The target is a bacterial shikimate kinase.

Target sequence: MKAISLIGFSGIGKSFWSLQFERIGFERICCDDLVERELAKYLKRYSQAGIKTVAAWMGQPYSSGYKEREKKYIRAEKVVMQKIIRKLSGNRRSLAVLDTTGSVIYTGVPVCQSLQRVSQVVYIQPSAQATQQMFERYILDPKPVIWGNQFKQKPGQTDLQALTTCYPRLLKYRAQQYKKYAEVILPYESTSQINFTILDFLHAVLQYK

Starting minibinder: MNLFDLIYSASDEEVRELLRRLFEAELEFLEKLRKGAKNEDDREKVREFIRKKLAKLIEVAFEIAEHVKEDER

Folding the sequences together gives this model.
């Protein structure tokens, strides 16, 4: 099975475009759902305490136990990606689209290189302006994310100050990693225009050099 | 790997269904755009936009169809 893999930041349009590909006959694989399913055993332990989502379970990087939960999340995502790669490497080939997580690049070089072998990796890349808007939205309501090595709280910083200082580094690191594995790069601002349809998306991918 | 390589692995039935659904999705969008035009300036811009979109649709359809035929040799 051959596929298109959509990579990029959460909220950049991966889900929207994967649904458009599904509408024209691609099998849609939603990696967020599969990772949540893989993590279900850990979520069951916390459900009596009112913890109902992966994000609530993960928590913030300054919270006790975050690094252990982050490690469990990345391990679960790695298992999910390895299963998808095996499915896509099968004998029969059919059209599929992967709606990948924003954290897929943390699964490691071997997994990301395998993804390049079994699919065409398409990065929906934000402008500097869109990146600044993502930062501003994050600070207003910081949602838990995978930080890797990009979070460091200095003495004297409040939790919010640490998040605010570090998040631009996280954005820069993730953008560099998405670009590293991208075989096609589409500008978010082009794909977000009101008259830009799946036809335009296909045409842009077909014409990419 | 590119989109042509991806599509060539599909059966002829899958390719025909892909083209049919692509055509249907695009026509649905263009009809909504046409109905949304509120004055003659908008209608003229919309007509020209529709012509460009239909030309692109035909081009993409030909590229997909030609790629499949070449791989059947």
């Amino acid at each position: 099975m051959k596929a298109i893999s959509l990579i990029g930041f959460s909220g950049i349009g991966k889900s929207f475009w994967s649904l458009q590909f599904e509408r024209i006959g691609f099998e849609r694989i939603c990696c967020d759902d599969l990772v949540e399913r893989e993590l279900a055993k850990y979520l069951k332990r916390y459900s009596q305490a009112g913890i109902k989502t992966v994000a609530a379970w993960m928590g913030q990087p300054y919270s006790s136990g975050y690094k252990e939960r982050e490690k469990k999340y990345i391990r679960a995502e790695k298992v999910v990606m390895q299963k998808i790669i095996r499915k896509l490497s099968g004998n029969r080939r059919s059209l599929a689209v992967l709606d990948t997580t924003g954290s897929v690049i943390y699964t490691g070089v071997p997994v990301c290189q395998s993804l390049q072998r079994v699919s065409q990796v398409v990065y929906i890349q934000p402008s500097a302006q869109a990146t600044q808007q993502m930062f501003e939205r994050y600070i207003l309501d910081p949602k838990p994310v995978i930080w890797g090595n990009q979070f460091k709280q200095k003495p004297g910083q409040t939790d919010l100050q640490a998040l605010t200082t570090c998040y631009p580094r996280l954005l820069k690191y993730r953008a560099q990693q998405y670009k590293k594995y991208a075989e096609v790069i589409l500008p978010y601002e082009s794909t977000s225009q009101i008259n830009f349809t799946i036809l335009d998306f296909l045409h842009a991918v077909l014409q990419y050099k | 790997m590119n989109l042509f390589d991806l599509i060539y692995s599909a059966s002829d039935e899958e390719v025909r269904e892909l083209l049919r659904r692509l055509f249907e999705a695009e026509l649905e969008f263009l009809e909504k755009l046409r109905k949304g035009a509120k004055n003659e300036d908008d209608r003229e811009k919309v007509r020209e936009f529709i012509r460009k979109k239909l030309a692109k649709l035909i081009e993409v359809a030909f590229e997909i169809a030609e790629h499949v035929k070449e791989d059947e040799r």

All structures and binding outcomes described here were computed, not measured.

## Candidate 1: M1F+F4Y+L18N

In the starting binder, M1 lay against target K2, V118 and S119, F4 against target L206, and L18 against target I24 and F26. With all three mutated, predicted affinity was much lower, and no reliable binding arrangement emerged. Placing polar asparagine against hydrophobic I24 and F26 was plausibly costly, but its effect could not be separated from the others.

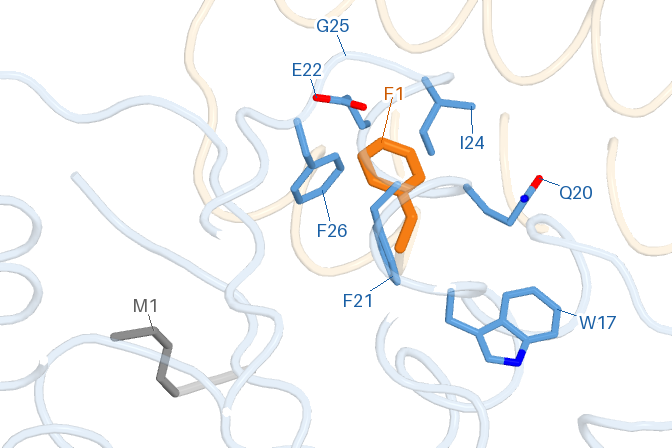
M1F overlaid on the earlier pose near target W17, F21, I24 and F26, with the old side chain gray, the new one orange and target residues blue. Each close-up shows one of several predicted models, with close polar atoms joined by dashes; some don't hold up in repeat predictions, and the text doesn't count them.

## Candidate 2: F49W+V60P

Both positions lay in the binder's third helix, where F49 contacted target N195 and V60 met target L199, H203 and L206. The double mutant was expected to be a far weaker binder and could not be placed with confidence. Proline lacks the backbone NH needed for helical hydrogen bonding and may have distorted this helix, although the bulkier tryptophan could also have contributed.

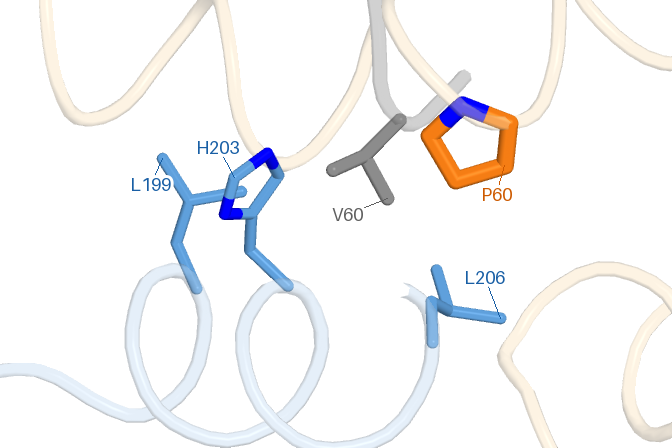
V60P overlaid on the earlier pose, with target L199, H203 and L206.

## Candidate 3: L33Q

L33, in the binder's second helix, only grazed target N195. Glutamine here gave a higher predicted affinity, and the candidate became the baseline. Q33 remained just as marginal a contact, so no new interaction explained the gain. A polar amide may simply suit this edge of the interface better than leucine.

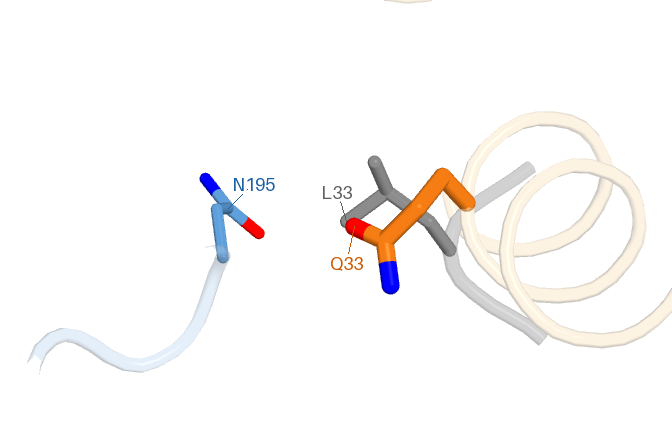
L33Q beside target N195.

## Candidate 4: E26A+K56Y

Binder E26 hydrogen-bonded to target T197 and lay against L199, while binder K56 rested on target L199 and H203 and formed a salt bridge with D200. Predicted affinity fell far below the baseline, and the model found no dependable pose. Alanine cannot make a side-chain hydrogen bond, and tyrosine lacks the charge to pair with D200, so either loss could have been responsible.

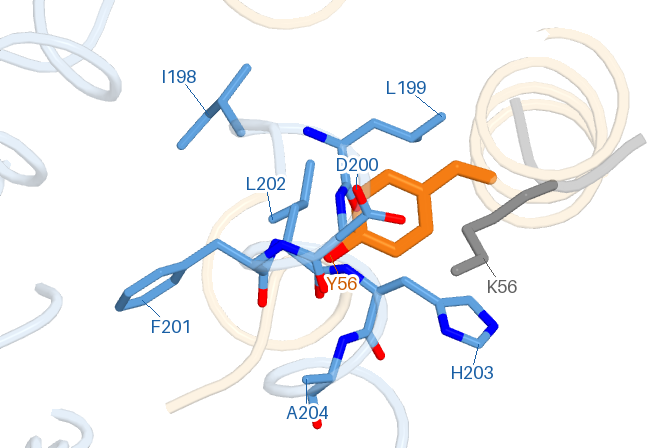
K56Y overlaid on the earlier pose, near target L199, D200 and H203.

## Candidate 5: F29R

F29, in the binder's second helix, covered target N195 and T197. The arginine variant was expected to bind much more weakly, and its placement was uncertain. Although both target residues are polar, this loop apparently favored a broad, neutral ring over a flexible, charged side chain.

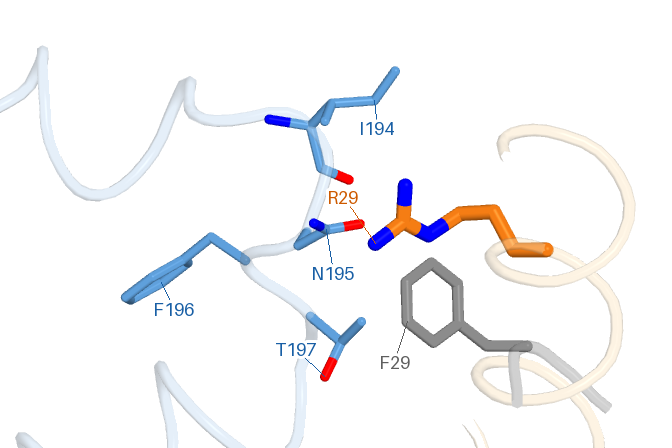
F29R overlaid on the earlier pose, beside target I194, N195, F196 and T197.

## Candidate 6: E14I+E66Q

Binder E14 brushed target R93 and S94, and binder E66 had no persistent partner. Together the mutations raised predicted affinity, and both were carried forward. I14 now rested against target S94 and L95, while Q66 still made no lasting contact. Hydrophobic contact with L95 was a possible explanation, but neither mutation was tested alone.

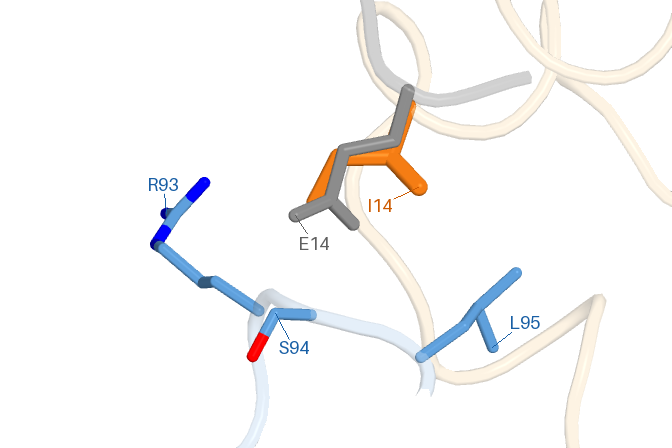
E14I with target R93, S94 and L95.

## Candidate 7: R21L

R21, in the binder's second helix, lay across target I24 and G25. A much weaker binder was predicted when leucine replaced it. The pose shifted, L21 made no consistent contact, and binder A10 lost touch with target L95. Arginine's length or charge may have helped to position the helix, and greater hydrophobicity was evidently no substitute.

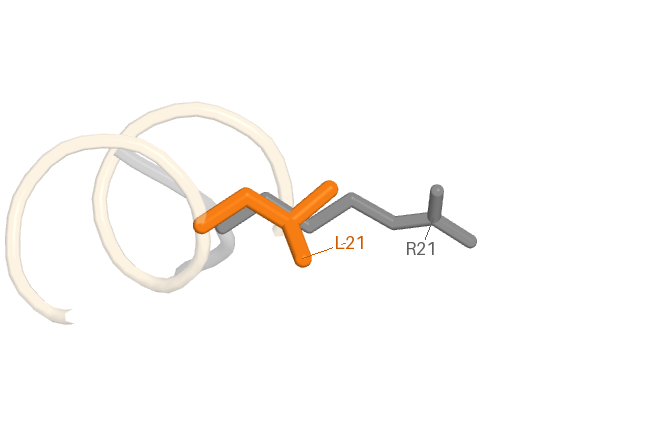
R21L, with the old binder overlaid on the new pose and no target residue close enough to draw.

## Candidate 8: M1E

The binder's N-terminal methionine touched target K2 and S119. With glutamate there, predicted affinity was lower. E1 found no stable partner, and nearby binder L3 lost its contacts with target I4 and V205 and its backbone hydrogen bond to Q120. Binder V60 reached target L202, and binder D71 hydrogen-bonded to the backbone of target M1, but these gains did not compensate. The added charge may have loosened the binder's N-terminus from the surface.

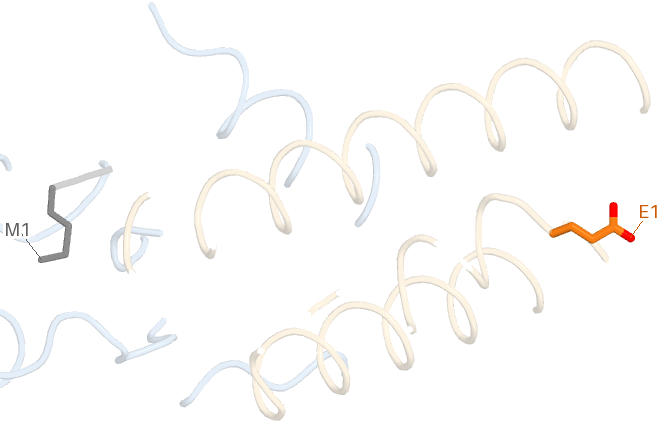
M1E, with the old binder overlaid on the new pose and no target residue within drawing range.

## Candidate 9: E13P+F49L+E72A

Of these binder residues, only F49 had a regular partner, target N195. The triple mutant was expected to be a stronger binder and replaced the baseline. L49 retained the N195 contact, while P13 and A72 stayed clear of the target. Elsewhere, binder E59 met target H203, binder E63 met target L206, and binder D71 hydrogen-bonded to the backbone of target M1. Binder M1 and L3 gave up contacts with target K2, I4 and Q120.

The third helix thus appeared more engaged, though no single mutation could be credited. Proline is often tolerated at the start of a helix, as at position 13, unlike the mid-helix site mutated in candidate 2.

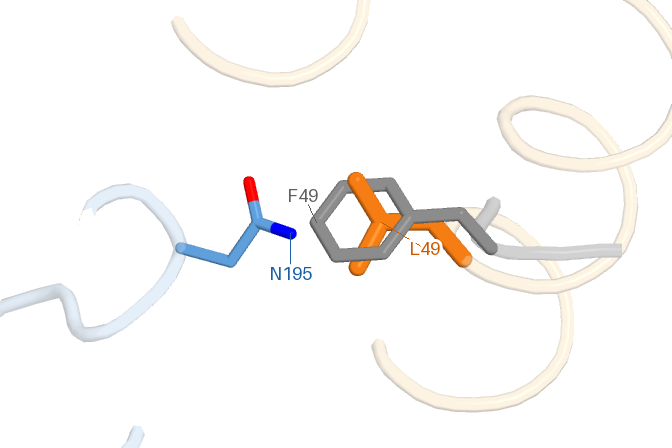
F49L beside target N195.

## Candidate 10: L57F

L57, in the binder's third helix, sat against target L199. Predicted affinity was essentially unchanged by phenylalanine, and the baseline was kept. F57 touched the same leucine without adding a partner, suggesting that either hydrophobic side chain sufficed.

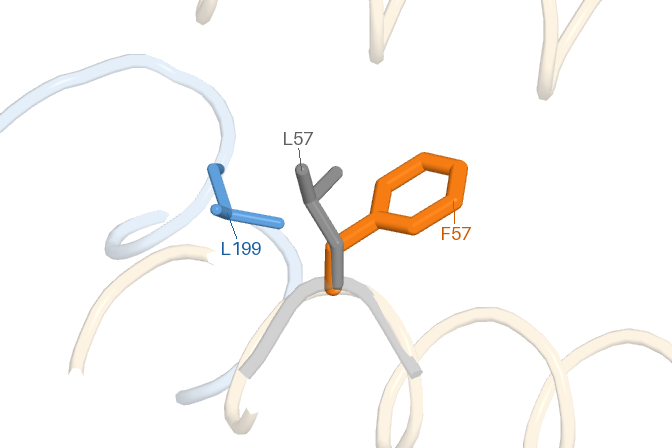
L57F against target L199.

## Candidate 11: E17R

E17, in the binder's second helix, had no sustained contact with the target. Reversing its charge left predicted affinity about the same, and the mutation was not adopted. R17 also lacked a partner, which probably explained the indifference to charge.

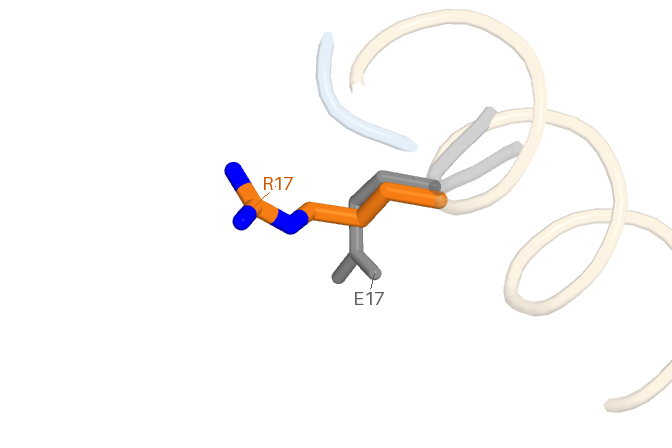
E17R, with no target residue near enough to be shown.

## Candidate 12: L18M+R21L+E26N

Along the baseline's second helix, L18 contacted target I24, F26 and L95, R21 contacted target I24, and E26 hydrogen-bonded to target T197 while touching L199. This combination had a far lower predicted affinity and no well-defined binding mode. R21L had been damaging alone and might have sufficed, leaving the effects of methionine and the shorter, neutral asparagine unresolved.

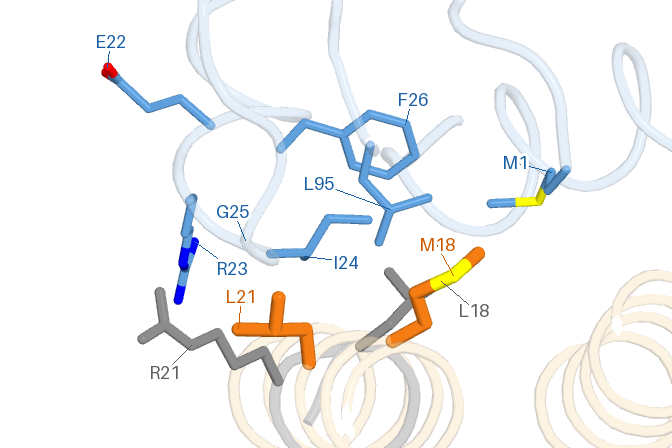
L18M and R21L overlaid on the earlier pose, near target I24, G25, F26 and L95.

## Candidate 13: R21L+N39G+L54M

Binder R21 rested on target I24, whereas N39, in a binder loop, and L54, in the third helix, had no regular target partners. The candidate was expected to be a much weaker binder, and its position on the target could not be established. Loss of R21 was again the simplest explanation, although the other mutations might have affected the binder's own fold.

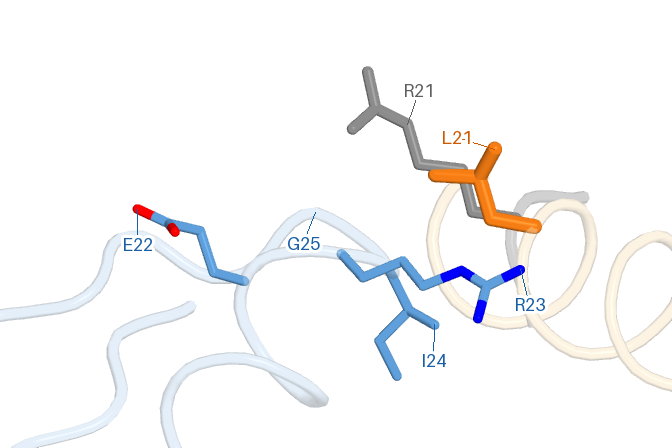
R21L overlaid on the earlier pose, with target E22, R23, I24 and G25.

## Candidate 14: L18F

Binder L18 occupied the hydrophobic patch formed by target I24, F26 and L95. Enlarging it to phenylalanine lowered predicted affinity. F18 kept those partners and also reached target L202, but binder I14 lost its contact with L95. The ring may have been too bulky for the neighboring side chains to settle together, so an extra contact did not mean a better fit.

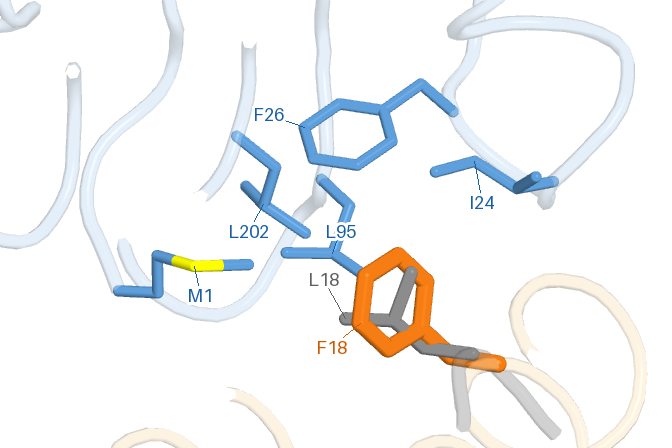
L18F among target M1, I24, F26, L95 and L202.

## Candidate 15: L18F+F29L+L49M

In the baseline, L18 touched target I24, F26 and L95, F29 covered target N195 and T197, and L49 also met N195. Predicted affinity was much lower for this variant. L29 and M49 kept the same partners, but F18 traded L95 for L202. Binder I14 also left target L95, binder E28 lost its salt bridge to target R23, and binder K56 no longer lay against target D200. Binder V60 and D71 gained contacts with target L206 and R93, respectively. The drop exceeded that for L18F alone, suggesting an added cost from F29L, L49M or both.

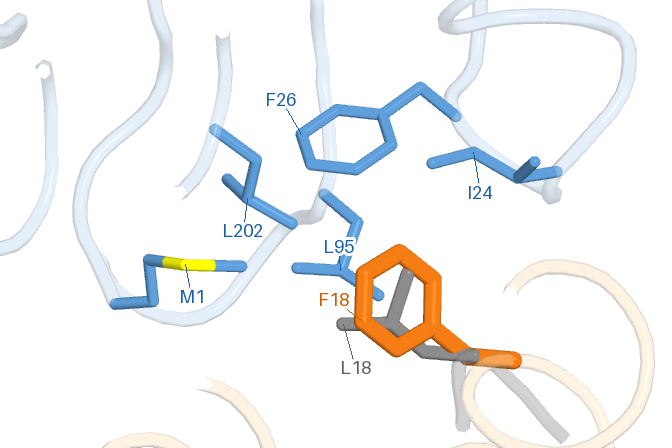
L18F, as modelled in the triple mutant, with target I24, F26, L95 and L202.

## Candidate 16: I14Q+R47K+H67I

Binder I14 contacted target L95, R47 had no lasting partner, and H67 skimmed target L206. The candidate was expected to bind about as well as the baseline, which was retained. Q14 still lay against L95, K47 remained unengaged, I67 touched target M1, and binder V60 picked up target L206. Position 14 therefore seemed not to require a hydrophobic residue, unless the other mutations masked a loss.

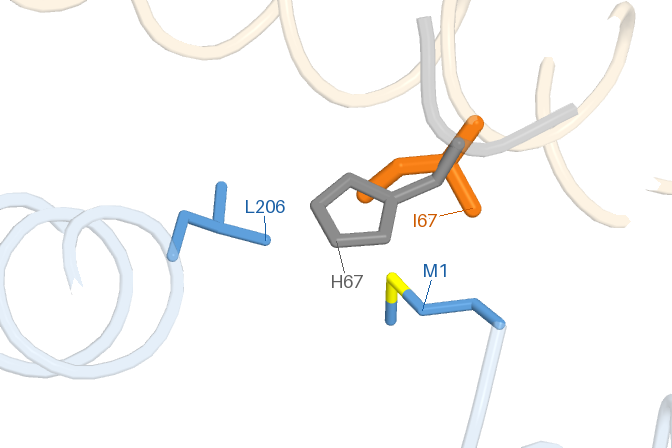
H67I with target M1 and L206.

## Candidate 17: L22A+E26D+E59D

Binder L22 lay against target I24 and L199. Binder E26 hydrogen-bonded to target T197 and touched L199, and binder E59 hydrogen-bonded to target H203. Shortening all three side chains gave a much lower predicted affinity.

The pose moved, with A22 meeting target I198 and L199, D26 keeping the T197 bond but losing L199, and D59 leaving H203. The binder also lost the E28 salt bridge to target R23 and the F29 contacts with target N195 and T197, while its V15, L19 and K53 made new contacts. Side-chain reach probably mattered, since the acidic charges were preserved, but the individual effects were unresolved.

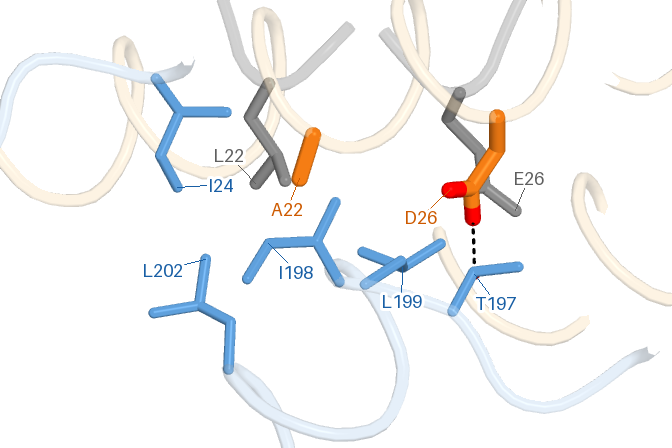
L22A and E26D with target I24, T197, I198, L199 and L202.

## Candidate 18: L18M+R21L

Baseline residues L18 and R21 both touched target I24, and L18 also reached target F26 and L95. The pair of mutations was expected to produce a far weaker binder. M18 exchanged I24 for target M1, while L21 did contact I24. Binder V60 gained target L206, and binder D71 lost its hydrogen bond to the backbone of target M1. These modest changes did not readily explain so large a drop, but they suggested that R21 supplied more than contact with I24.

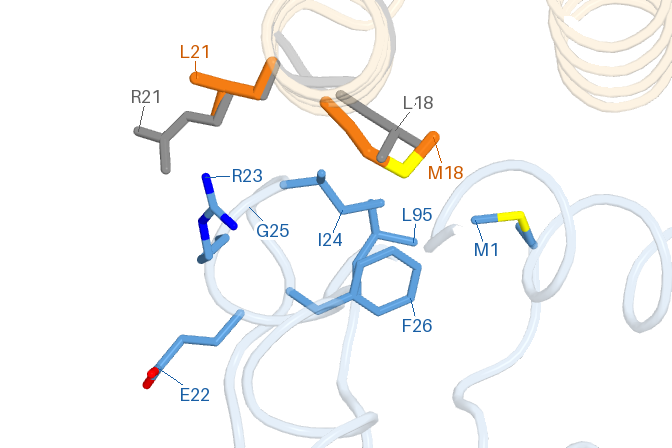
L18M and R21L with target M1, I24, F26 and L95.

## Final design

Candidate 9 was the best design overall, carrying E13P+E14I+L33Q+F49L+E66Q+E72A. Its predicted affinity was much higher than that of the starting binder, and its interface was modelled with confidence.

Final sequence: MNLFDLIYSASDPIVRELLRRLFEAELEFLEKQRKGAKNEDDREKVRELIRKKLAKLIEVAFEIAQHVKEDAR

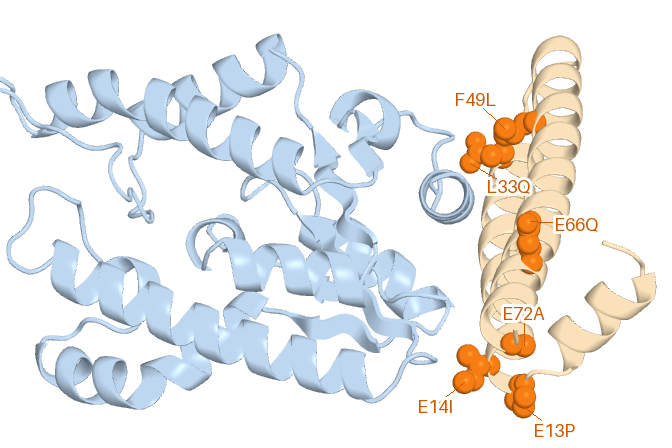
The final complex, with the target pale blue, the binder pale orange and side chains that differ from the start shown as orange spheres.

## What the predictions favored

The binder's second and third helices carried the interface. Against target I24, F26 and L95, the predictions favored leucine at binder position 18 and arginine at 21. Target L199 was covered by hydrophobic binder residues L22, L57 and V60, with phenylalanine also accepted at 57. At the target loop containing N195 and T197, the favored binder had an aromatic ring at 29, leucine at 49 and polar glutamine at the marginal position 33.

Long, charged side chains completed the modelled interface. Binder E26 and K53 hydrogen-bonded to target T197, and binder K53 and K56 formed salt bridges with target D200. Binder D12, E28, E59 and E63 paired with target R93, R23, H203 and Q207, respectively. None of these was mutated alone, so their individual importance remained uncertain.

The predictions argued most clearly against leucine at binder position 21 and arginine at 29, and less strongly against phenylalanine at 18 and glutamate at 1. Combinations that introduced a mid-helix proline, removed the polar partners of target T197 and D200, or shortened the side chains facing target L199 and H203 also fared poorly.